Student: The target is a thioredoxin family protein from Pseudomonas: MPIRDVSEAEFNRAMHLLGMPALLYVWAPWCAPCRLFSPIYQQTVTPFPGVAAFRINAASAPQIQTALNLATVPAVLAFNRDGKETGRFIGLKNGQQLHEWVLAHLTTPAPPSPR

The starting antibody Fv is: VH: QVQLQQSGPGLVKPSGTLSLTCAVSGASGARFFEWSWVRQSPGRGLEWIGGIDGFGITTYSPSLKSRVTMSVDQPKNQFSLHLTSVTAADTAVYYCARSVHRKDYWGQGTLVTVSS VL: DIQLTQSPSSLSVSVGDRVTITCRASQATESMLAWYQQKPGKAPKLLLYAASQLLSGVPSRFSGSGSGTDFTLTISSLQPEDFATYYCQHYSDDIFFGGGTKVEIK

In silico complex, binder last:
Amino acid sequence: MPIRDVSEAEFNRAMHLLGMPALLYVWAPWCAPCRLFSPIYQQTVTPFPGVAAFRINAASAPQIQTALNLATVPAVLAFNRDGKETGRFIGLKNGQQLHEWVLAHLTTPAPPSPR
Amino acid sequence: QVQLQQSGPGLVKPSGTLSLTCAVSGASGARFFEWSWVRQSPGRGLEWIGGIDGFGITTYSPSLKSRVTMSVDQPKNQFSLHLTSVTAADTAVYYCARSVHRKDYWGQGTLVTVSS
Amino acid sequence: DIQLTQSPSSLSVSVGDRVTITCRASQATESMLAWYQQKPGKAPKLLLYAASQLLSGVPSRFSGSGSGTDFTLTISSLQPEDFATYYCQHYSDDIFFGGGTKVEIK
Repeated sequence: MPIRDVSEAEFNRAMHLLGMPALLYVWAPWCAPCRLFSPIYQQTVTPFPGVAAFRINAASAPQIQTALNLATVPAVLAFNRDGKETGRFIGLKNGQQLHEWVLAHLTTPAPPSPR
Repeated sequence: QVQLQQSGPGLVKPSGTLSLTCAVSGASGARFFEWSWVRQSPGRGLEWIGGIDGFGITTYSPSLKSRVTMSVDQPKNQFSLHLTSVTAADTAVYYCARSVHRKDYWGQGTLVTVSS
Repeated sequence: DIQLTQSPSSLSVSVGDRVTITCRASQATESMLAWYQQKPGKAPKLLLYAASQLLSGVPSRFSGSGSGTDFTLTISSLQPEDFATYYCQHYSDDIFFGGGTKVEIK
């Protein structure tokens, strides 16, 4: 699946009408570890079928870290098909670590939607 | 269940300000959602006016951006629209809406007529 | 800005007919396209999102297809409750509606 660059508003719109698991990678230009991780995310996540893959530049999305309660970047968050967060990590993973992490978090069943 | 109730005057004078409020009841604590205003006139169909999302980001239709403001009063669970400098072209049925978890909730609609 | 052109603007059809409505975007939309149904005096009702995904509770006779710039809503066998106006909507960046297609009794 191609990875989509999104603004805060675009990510919100995609997520409230989401019908599949999703990943969000949060990065910033001032983040030196992000330079190493961005190609890992791209290469590792693109082959996964049935996942909506996003990335967001915190420099152009100033509220994203506060809204997601993220102290630092790089960060990856996983969401089920109902838009509920199933996991996150902050910092680096290599390709194998990221692959295993994504598998573990894309198969979690969605809880019933609240009414 | 989520219900949206609209209020505001149905008649506005030209060059005045259109002001509408949408009260929400039964809303759950969803992370990803959007409050929006949409209007509908016989000549132009449905037109999105703007919205405020769960991150607090406000977006406005490019054609209305200079005349529109929106706000949320979180303690009252109310979502408001203000459109300034109205003309007859702003005569329409106005709807508030809340989109969340692949569900769409709409207010009852308010016909606003701009007439002297 | 993405412009959405719906065709046809109206249809006269009978119960049981297959109905096809098209929506063309002025540029590619990444399949961030929804379909709404609206009956007179009522607010619009979301039927489909992401071009082809039916909301829970929407009858299976409704289907959506398409990608890029060309999208289609199909009703496989029209029922009496399906006489309405149908709108497509793009929702990725800015939000735009198509002009609508009125489906009315022949």

Tutor: All structures and binding changes here are computational predictions, not measurements.

Student: Numbering each chain sequentially, I'll mark the heavy and light chains H: and L: and leave target residues unprefixed. So if I introduce H:R102→K, L:E30→D and L:I95→V, does binding go down?

Tutor: No, predicted binding holds steady, so the starting design remains the incumbent. In CDR-H3, lysine keeps the salt bridge to D82 but loses contact with L17, L18 and R81. L:D30 gains a salt bridge to R4, perhaps compensating, while L:V95 still rests against R13.

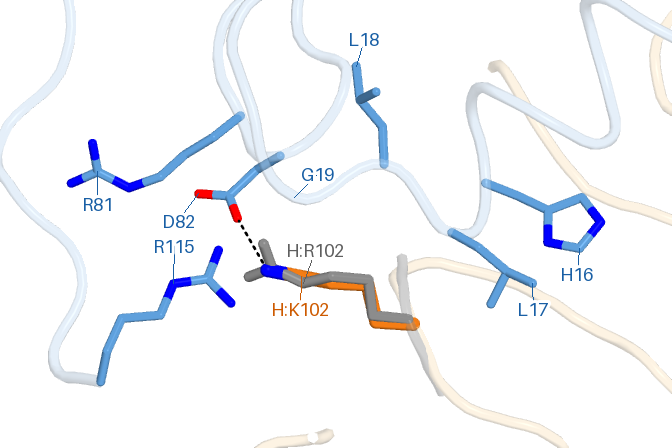
H:R102→K near H16, L17, L18 and D82, with the old side chain gray, the new one orange and target residues blue. These views use one predicted model apiece and draw its polar contacts as dashes; the text follows the consensus of the predictions, so the two can differ.

Student: Will the target be bound less tightly after H:F33→L, H:G54→K and H:F55→L?

Tutor: Yes, less tightly, the model predicts. The incumbent's H:F55, in CDR-H2, covers E8, F11, N12, I64 and A67, and H:G54 grazes N12, which the H:F33 backbone hydrogen-bonds. Lysine might crowd this spot, but the mutant cannot be placed reliably.

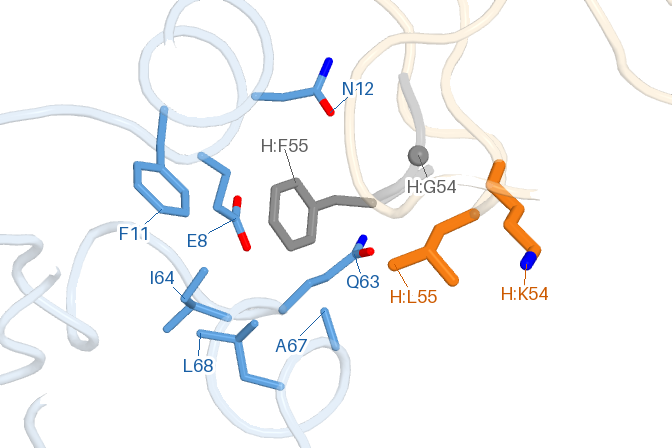
H:F55→L and H:G54→K laid onto the incumbent's pose, near F11, N12 and I64.

Student: Are H:F55→L, H:R102→V and L:Y91→M expected to increase affinity?

Tutor: No; a large decrease is expected. Valine cannot reproduce arginine's salt bridge to D82, and methionine replaces a ring lying against L17. Without a trustworthy pose, these are only possible causes.

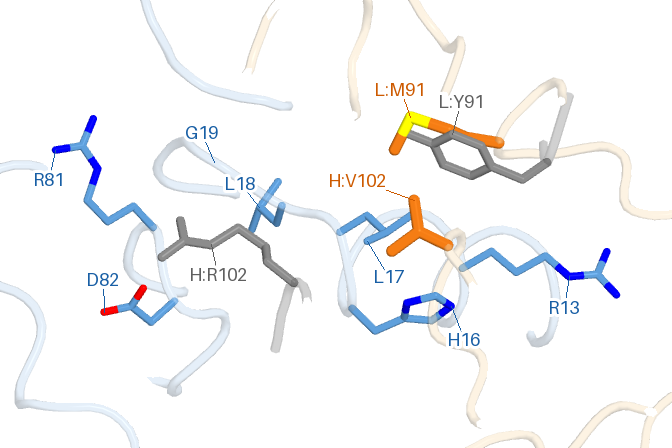
H:R102→V and L:Y91→M laid onto the incumbent's pose, near L17, L18 and D82.

Student: If I introduce H:F55→L, H:I57→S and L:Y49→S, does binding go down?

Tutor: No, predicted binding goes up, making this the incumbent. H:L55 retains only E8 and N12, H:S57 touches A9 instead of E8, and the framework residue L:S49 adds a hydrogen bond to the L17 backbone. Elsewhere, packing on R13, H16 and G19 grows while the D82 salt bridge disappears. No single swap can take the credit.

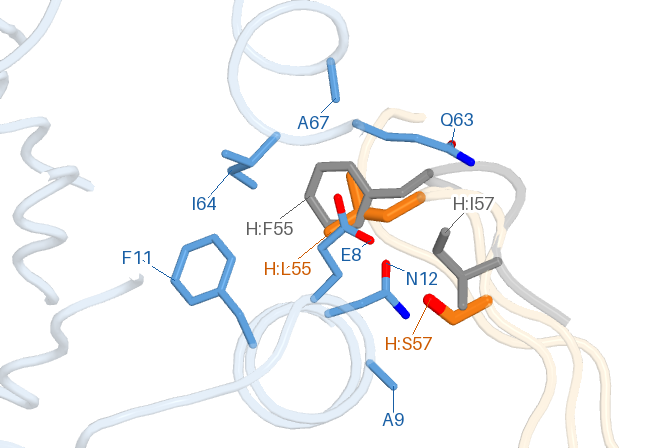
H:F55→L and H:I57→S beside E8, A9, F11 and N12.

Student: Will the target be bound less tightly after H:D53→N?

Tutor: No, more tightly in the model, and the swap is kept. Both side chains sit against N12, so contacts don't explain the gain. Removing a negative charge near E8 may help.

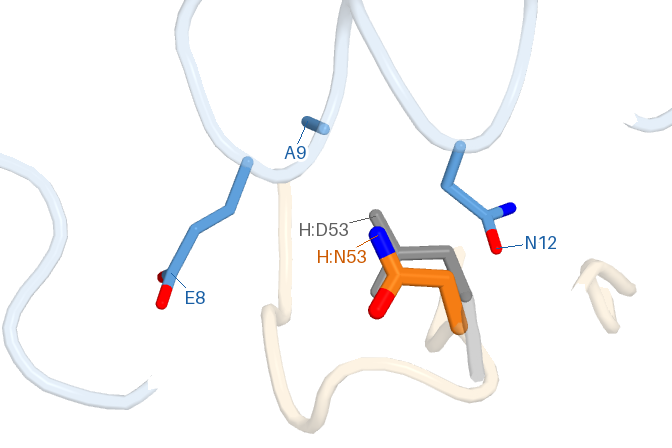
H:D53→N beside E8, A9 and N12.

Student: Are H:F33→V, L:E30→G and L:S92→Y expected to increase affinity?

Tutor: No; a steep decrease is expected, with no dependable pose. In CDR-L3, L:S92 lies against E10 and bonds to R13 through its backbone, so tyrosine may be too bulky. Glycine also removes the side chain touching R4, and H:V33 could disturb the backbone bond to N12.

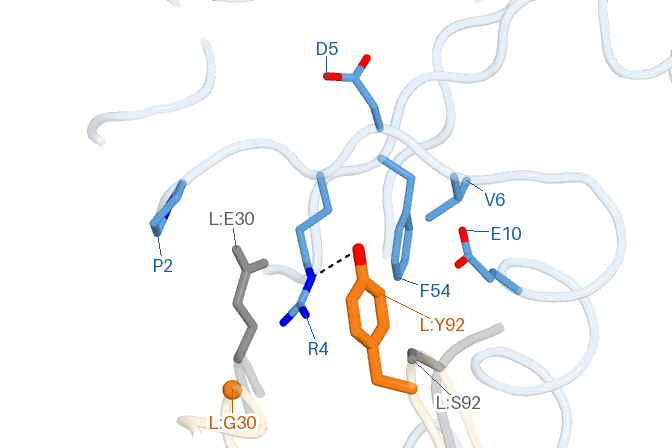
L:S92→Y and L:E30→G near R4, V6 and E10.

Student: So if I introduce H:F32→Q alone, does binding go down?

Tutor: Yes, predicted binding drops sharply. This CDR-H1 ring nestles among F11, N12, M15, H16 and F79. The mutant's placement is uncertain, but polar glutamine is probably a poor match for that largely hydrophobic pocket.

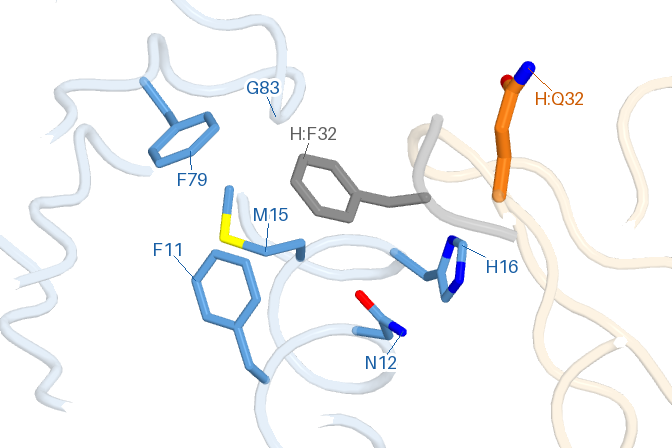
H:F32→Q among F11, M15, H16 and F79.

Student: Will the target be bound less tightly after H:H101→E?

Tutor: No, it is predicted to be held more tightly, and the swap carries forward. Histidine's hydrogen bond to the D82 backbone goes, and glutamate only brushes H16 and K84, while neighboring H:R102 gains a bond to the L17 backbone. Attraction to the positive K84 is a plausible contributor.

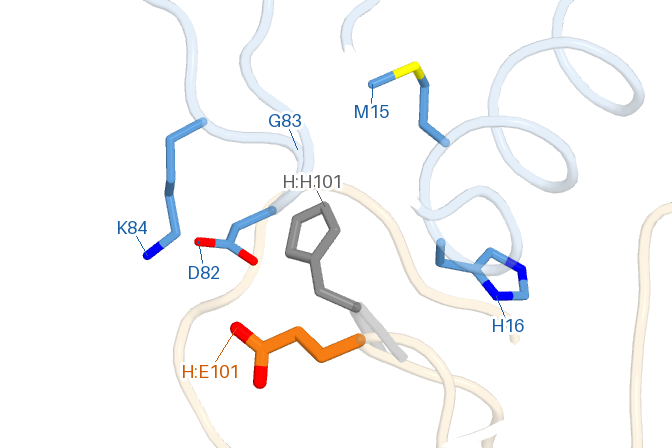
H:H101→E near H16, D82 and K84.

Student: Are H:S57→R and H:S99→K expected to increase affinity?

Tutor: No; a decrease is expected. Arginine reaches E8, which serine hardly touches, but H:K99 merely leans on H16, where serine makes a hydrogen bond. That lost bond, or the added bulk, may be the cost.

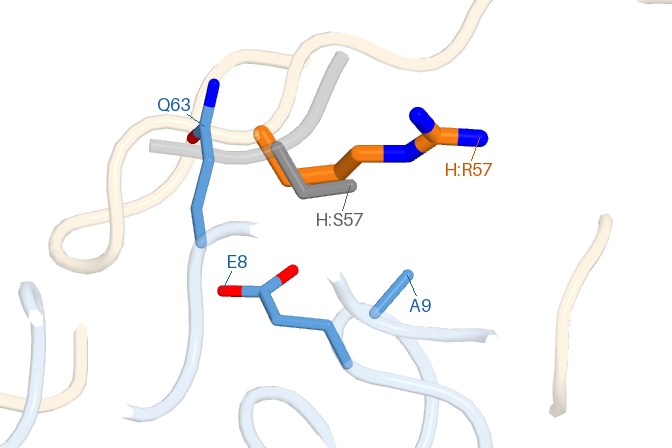
H:S57→R near E8, A9 and Q63.

Student: If I introduce H:G54→S, L:S92→G and L:I95→V, does binding go down?

Tutor: No, modelled binding goes up, and all three join the incumbent. H:S54 turns a glancing contact with N12 into a hydrogen bond, although H:F33 loses its own. L:G92 gives up a bond to E10 but keeps its backbone bond to R13, against which L:V95 still packs, now joined by H:W48. The new hydroxyl may help, but it isn't tested alone.

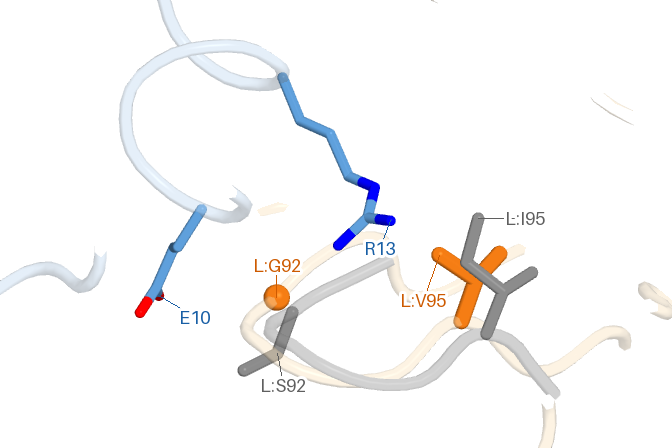
L:S92→G and L:I95→V beside E10 and R13.

Student: Will the target be bound less tightly after H:N53→D and L:D93→L?

Tutor: No, about equally tightly by prediction, so the incumbent stays. H:D53 still contacts N12. Leucine trades a hydrogen bond to S7 for packing on E10 and removes a negative charge beside it. Since asparagine is favored at H:53 in the single swap, opposing effects may cancel here.

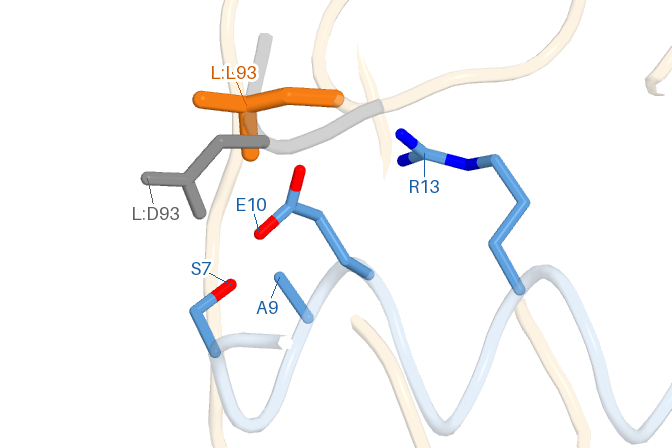
L:D93→L near S7, E10 and R13.

Student: Are H:N53→R and H:S57→K expected to increase affinity?

Tutor: No; a large decrease is expected. H:R53 contacts A9 instead of N12 and brings positive charge near R13, which loses its contacts with H:W48 and H:T59. Lysine forfeits the hydrogen bond H:S57 now makes to E8. Repulsion and lost bonds probably both matter.

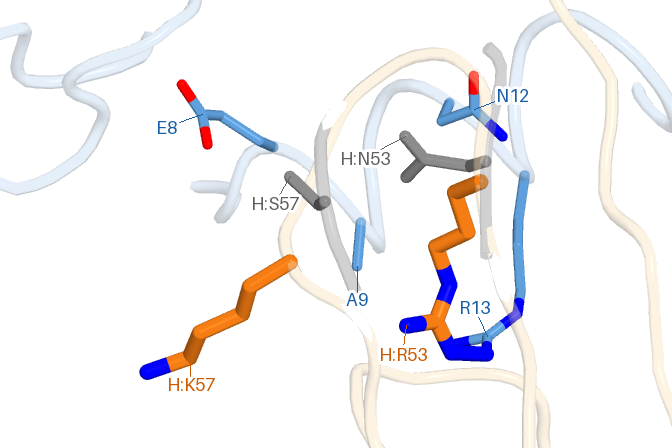
H:N53→R and H:S57→K near E8, A9, N12 and R13.

Student: So if I introduce H:L55→V, H:S99→A and H:V100→D, does binding go down?

Tutor: Yes, it drops in the model. H:V55 keeps A67 but exchanges N12 for E8, and H:100 scarcely reaches H16 either way. Alanine lacks the hydroxyl that bonds to H16, again suggesting that this bond is useful.

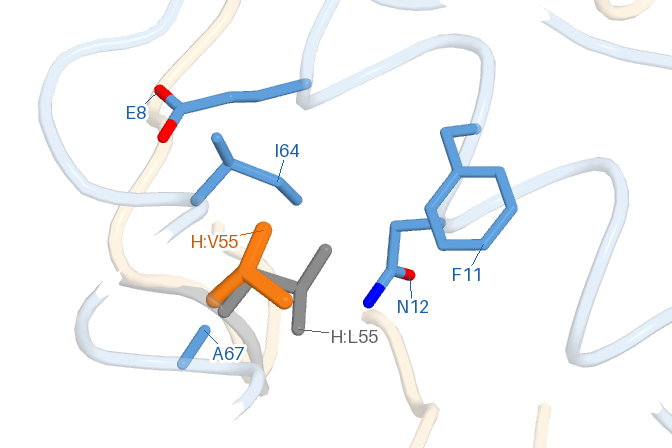
H:L55→V near E8, N12 and A67.

Student: Will the target be bound less tightly after H:L55→F and L:S49→Y?

Tutor: No, tighter binding is predicted, and this mutant becomes the incumbent. Phenylalanine adds E8, F11 and I64 to leucine's contacts. Tyrosine stays against L17 without serine's hydrogen bond, and the H:R102 salt bridge to D82 returns. Both swaps restore starting residues, so the earlier gain on removing them may have come from H:I57→S, or depended on surroundings that have since changed.

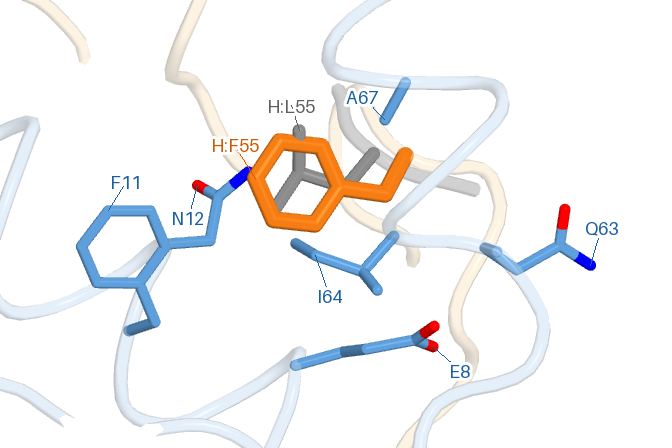
H:L55→F among E8, F11, N12, I64 and A67.

Student: Are H:R102→K, L:E30→D and L:M32→F expected to increase affinity?

Tutor: No; no real change is expected, and the incumbent stands. The salt bridges to D82 and R4 survive, though H:K102 loses packing on L17 and L18, and L:F32, in CDR-L1, no longer reaches R13. Preserving the charges may be enough.

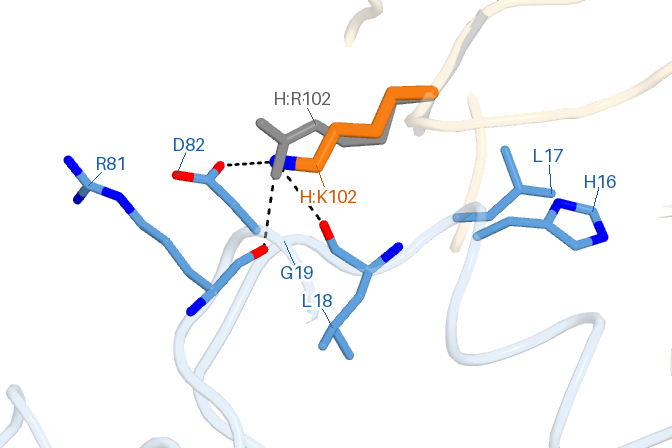
H:R102→K beside L17, L18, R81 and D82.

Student: If I introduce H:F32→L and L:Y91→S, does binding go down?

Tutor: Yes, predicted binding drops a long way. Leucine keeps F11 and M15 but misses N12, H16 and F79, while serine keeps L17 but loses R13. Polar contacts to E8, H16 and E85 also vanish. Taken with the glutamine mutant, this suggests that H:32 needs its ring, though L:Y91 may matter too.

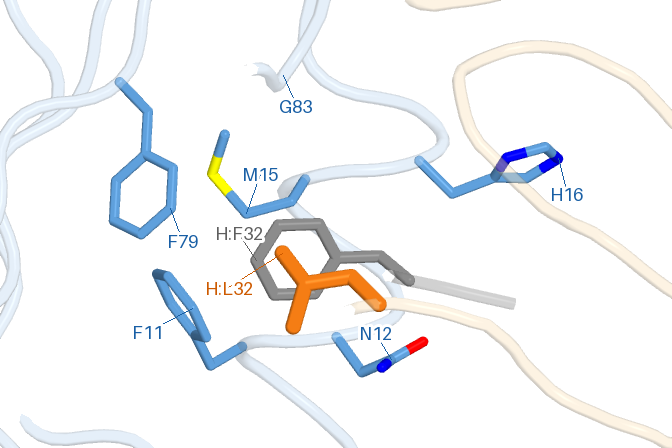
H:F32→L among F11, M15, H16 and F79.

Student: Which design comes out best overall?

Tutor: The one carrying H:D53→N, H:G54→S, H:I57→S, H:H101→E, L:S92→G and L:I95→V, which is predicted to bind far better than the start, with a confidently modelled interface: VH: QVQLQQSGPGLVKPSGTLSLTCAVSGASGARFFEWSWVRQSPGRGLEWIGGINSFGSTTYSPSLKSRVTMSVDQPKNQFSLHLTSVTAADTAVYYCARSVERKDYWGQGTLVTVSS VL: DIQLTQSPSSLSVSVGDRVTITCRASQATESMLAWYQQKPGKAPKLLLYAASQLLSGVPSRFSGSGSGTDFTLTISSLQPEDFATYYCQHYGDDVFFGGGTKVEIK

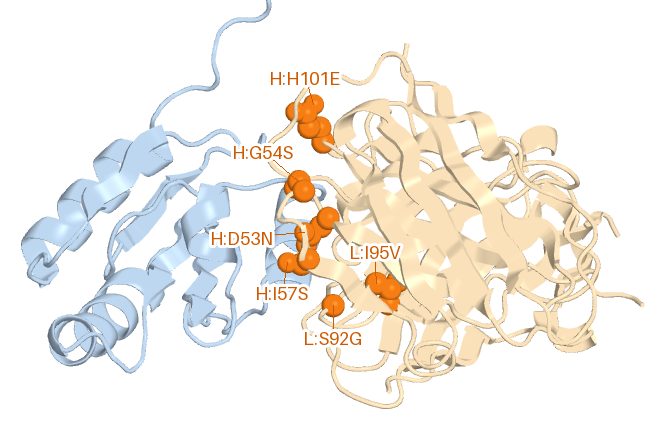
The final complex, with the target pale blue, the binder pale orange and side chains that differ from the start as orange spheres.

Student: What does this target want from a binder?

Tutor: The predictions favor aromatic rings on its hydrophobic patches: most clearly H:F32 against F11, M15 and F79, and probably H:F55 against I64 and A67, with L:Y49 and L:Y91 on L17.

Around these, they favor small, neutral polar side chains: H:N53 and H:S54 at N12, H:S57 at E8 and H:S99 at H16. R13 is held by H:E34, H:T59 and the CDR-L3 backbone. Complementary charges pair H:E101 with K84, a base at H:102 with D82 and an acid at L:30 with R4.

They disfavor losing the H:32 ring, putting long positive side chains at those small polar positions, adding bulk at L:92 and removing the charge at H:102. Only the first warning rests on a single swap; the others are inferred from combined mutants.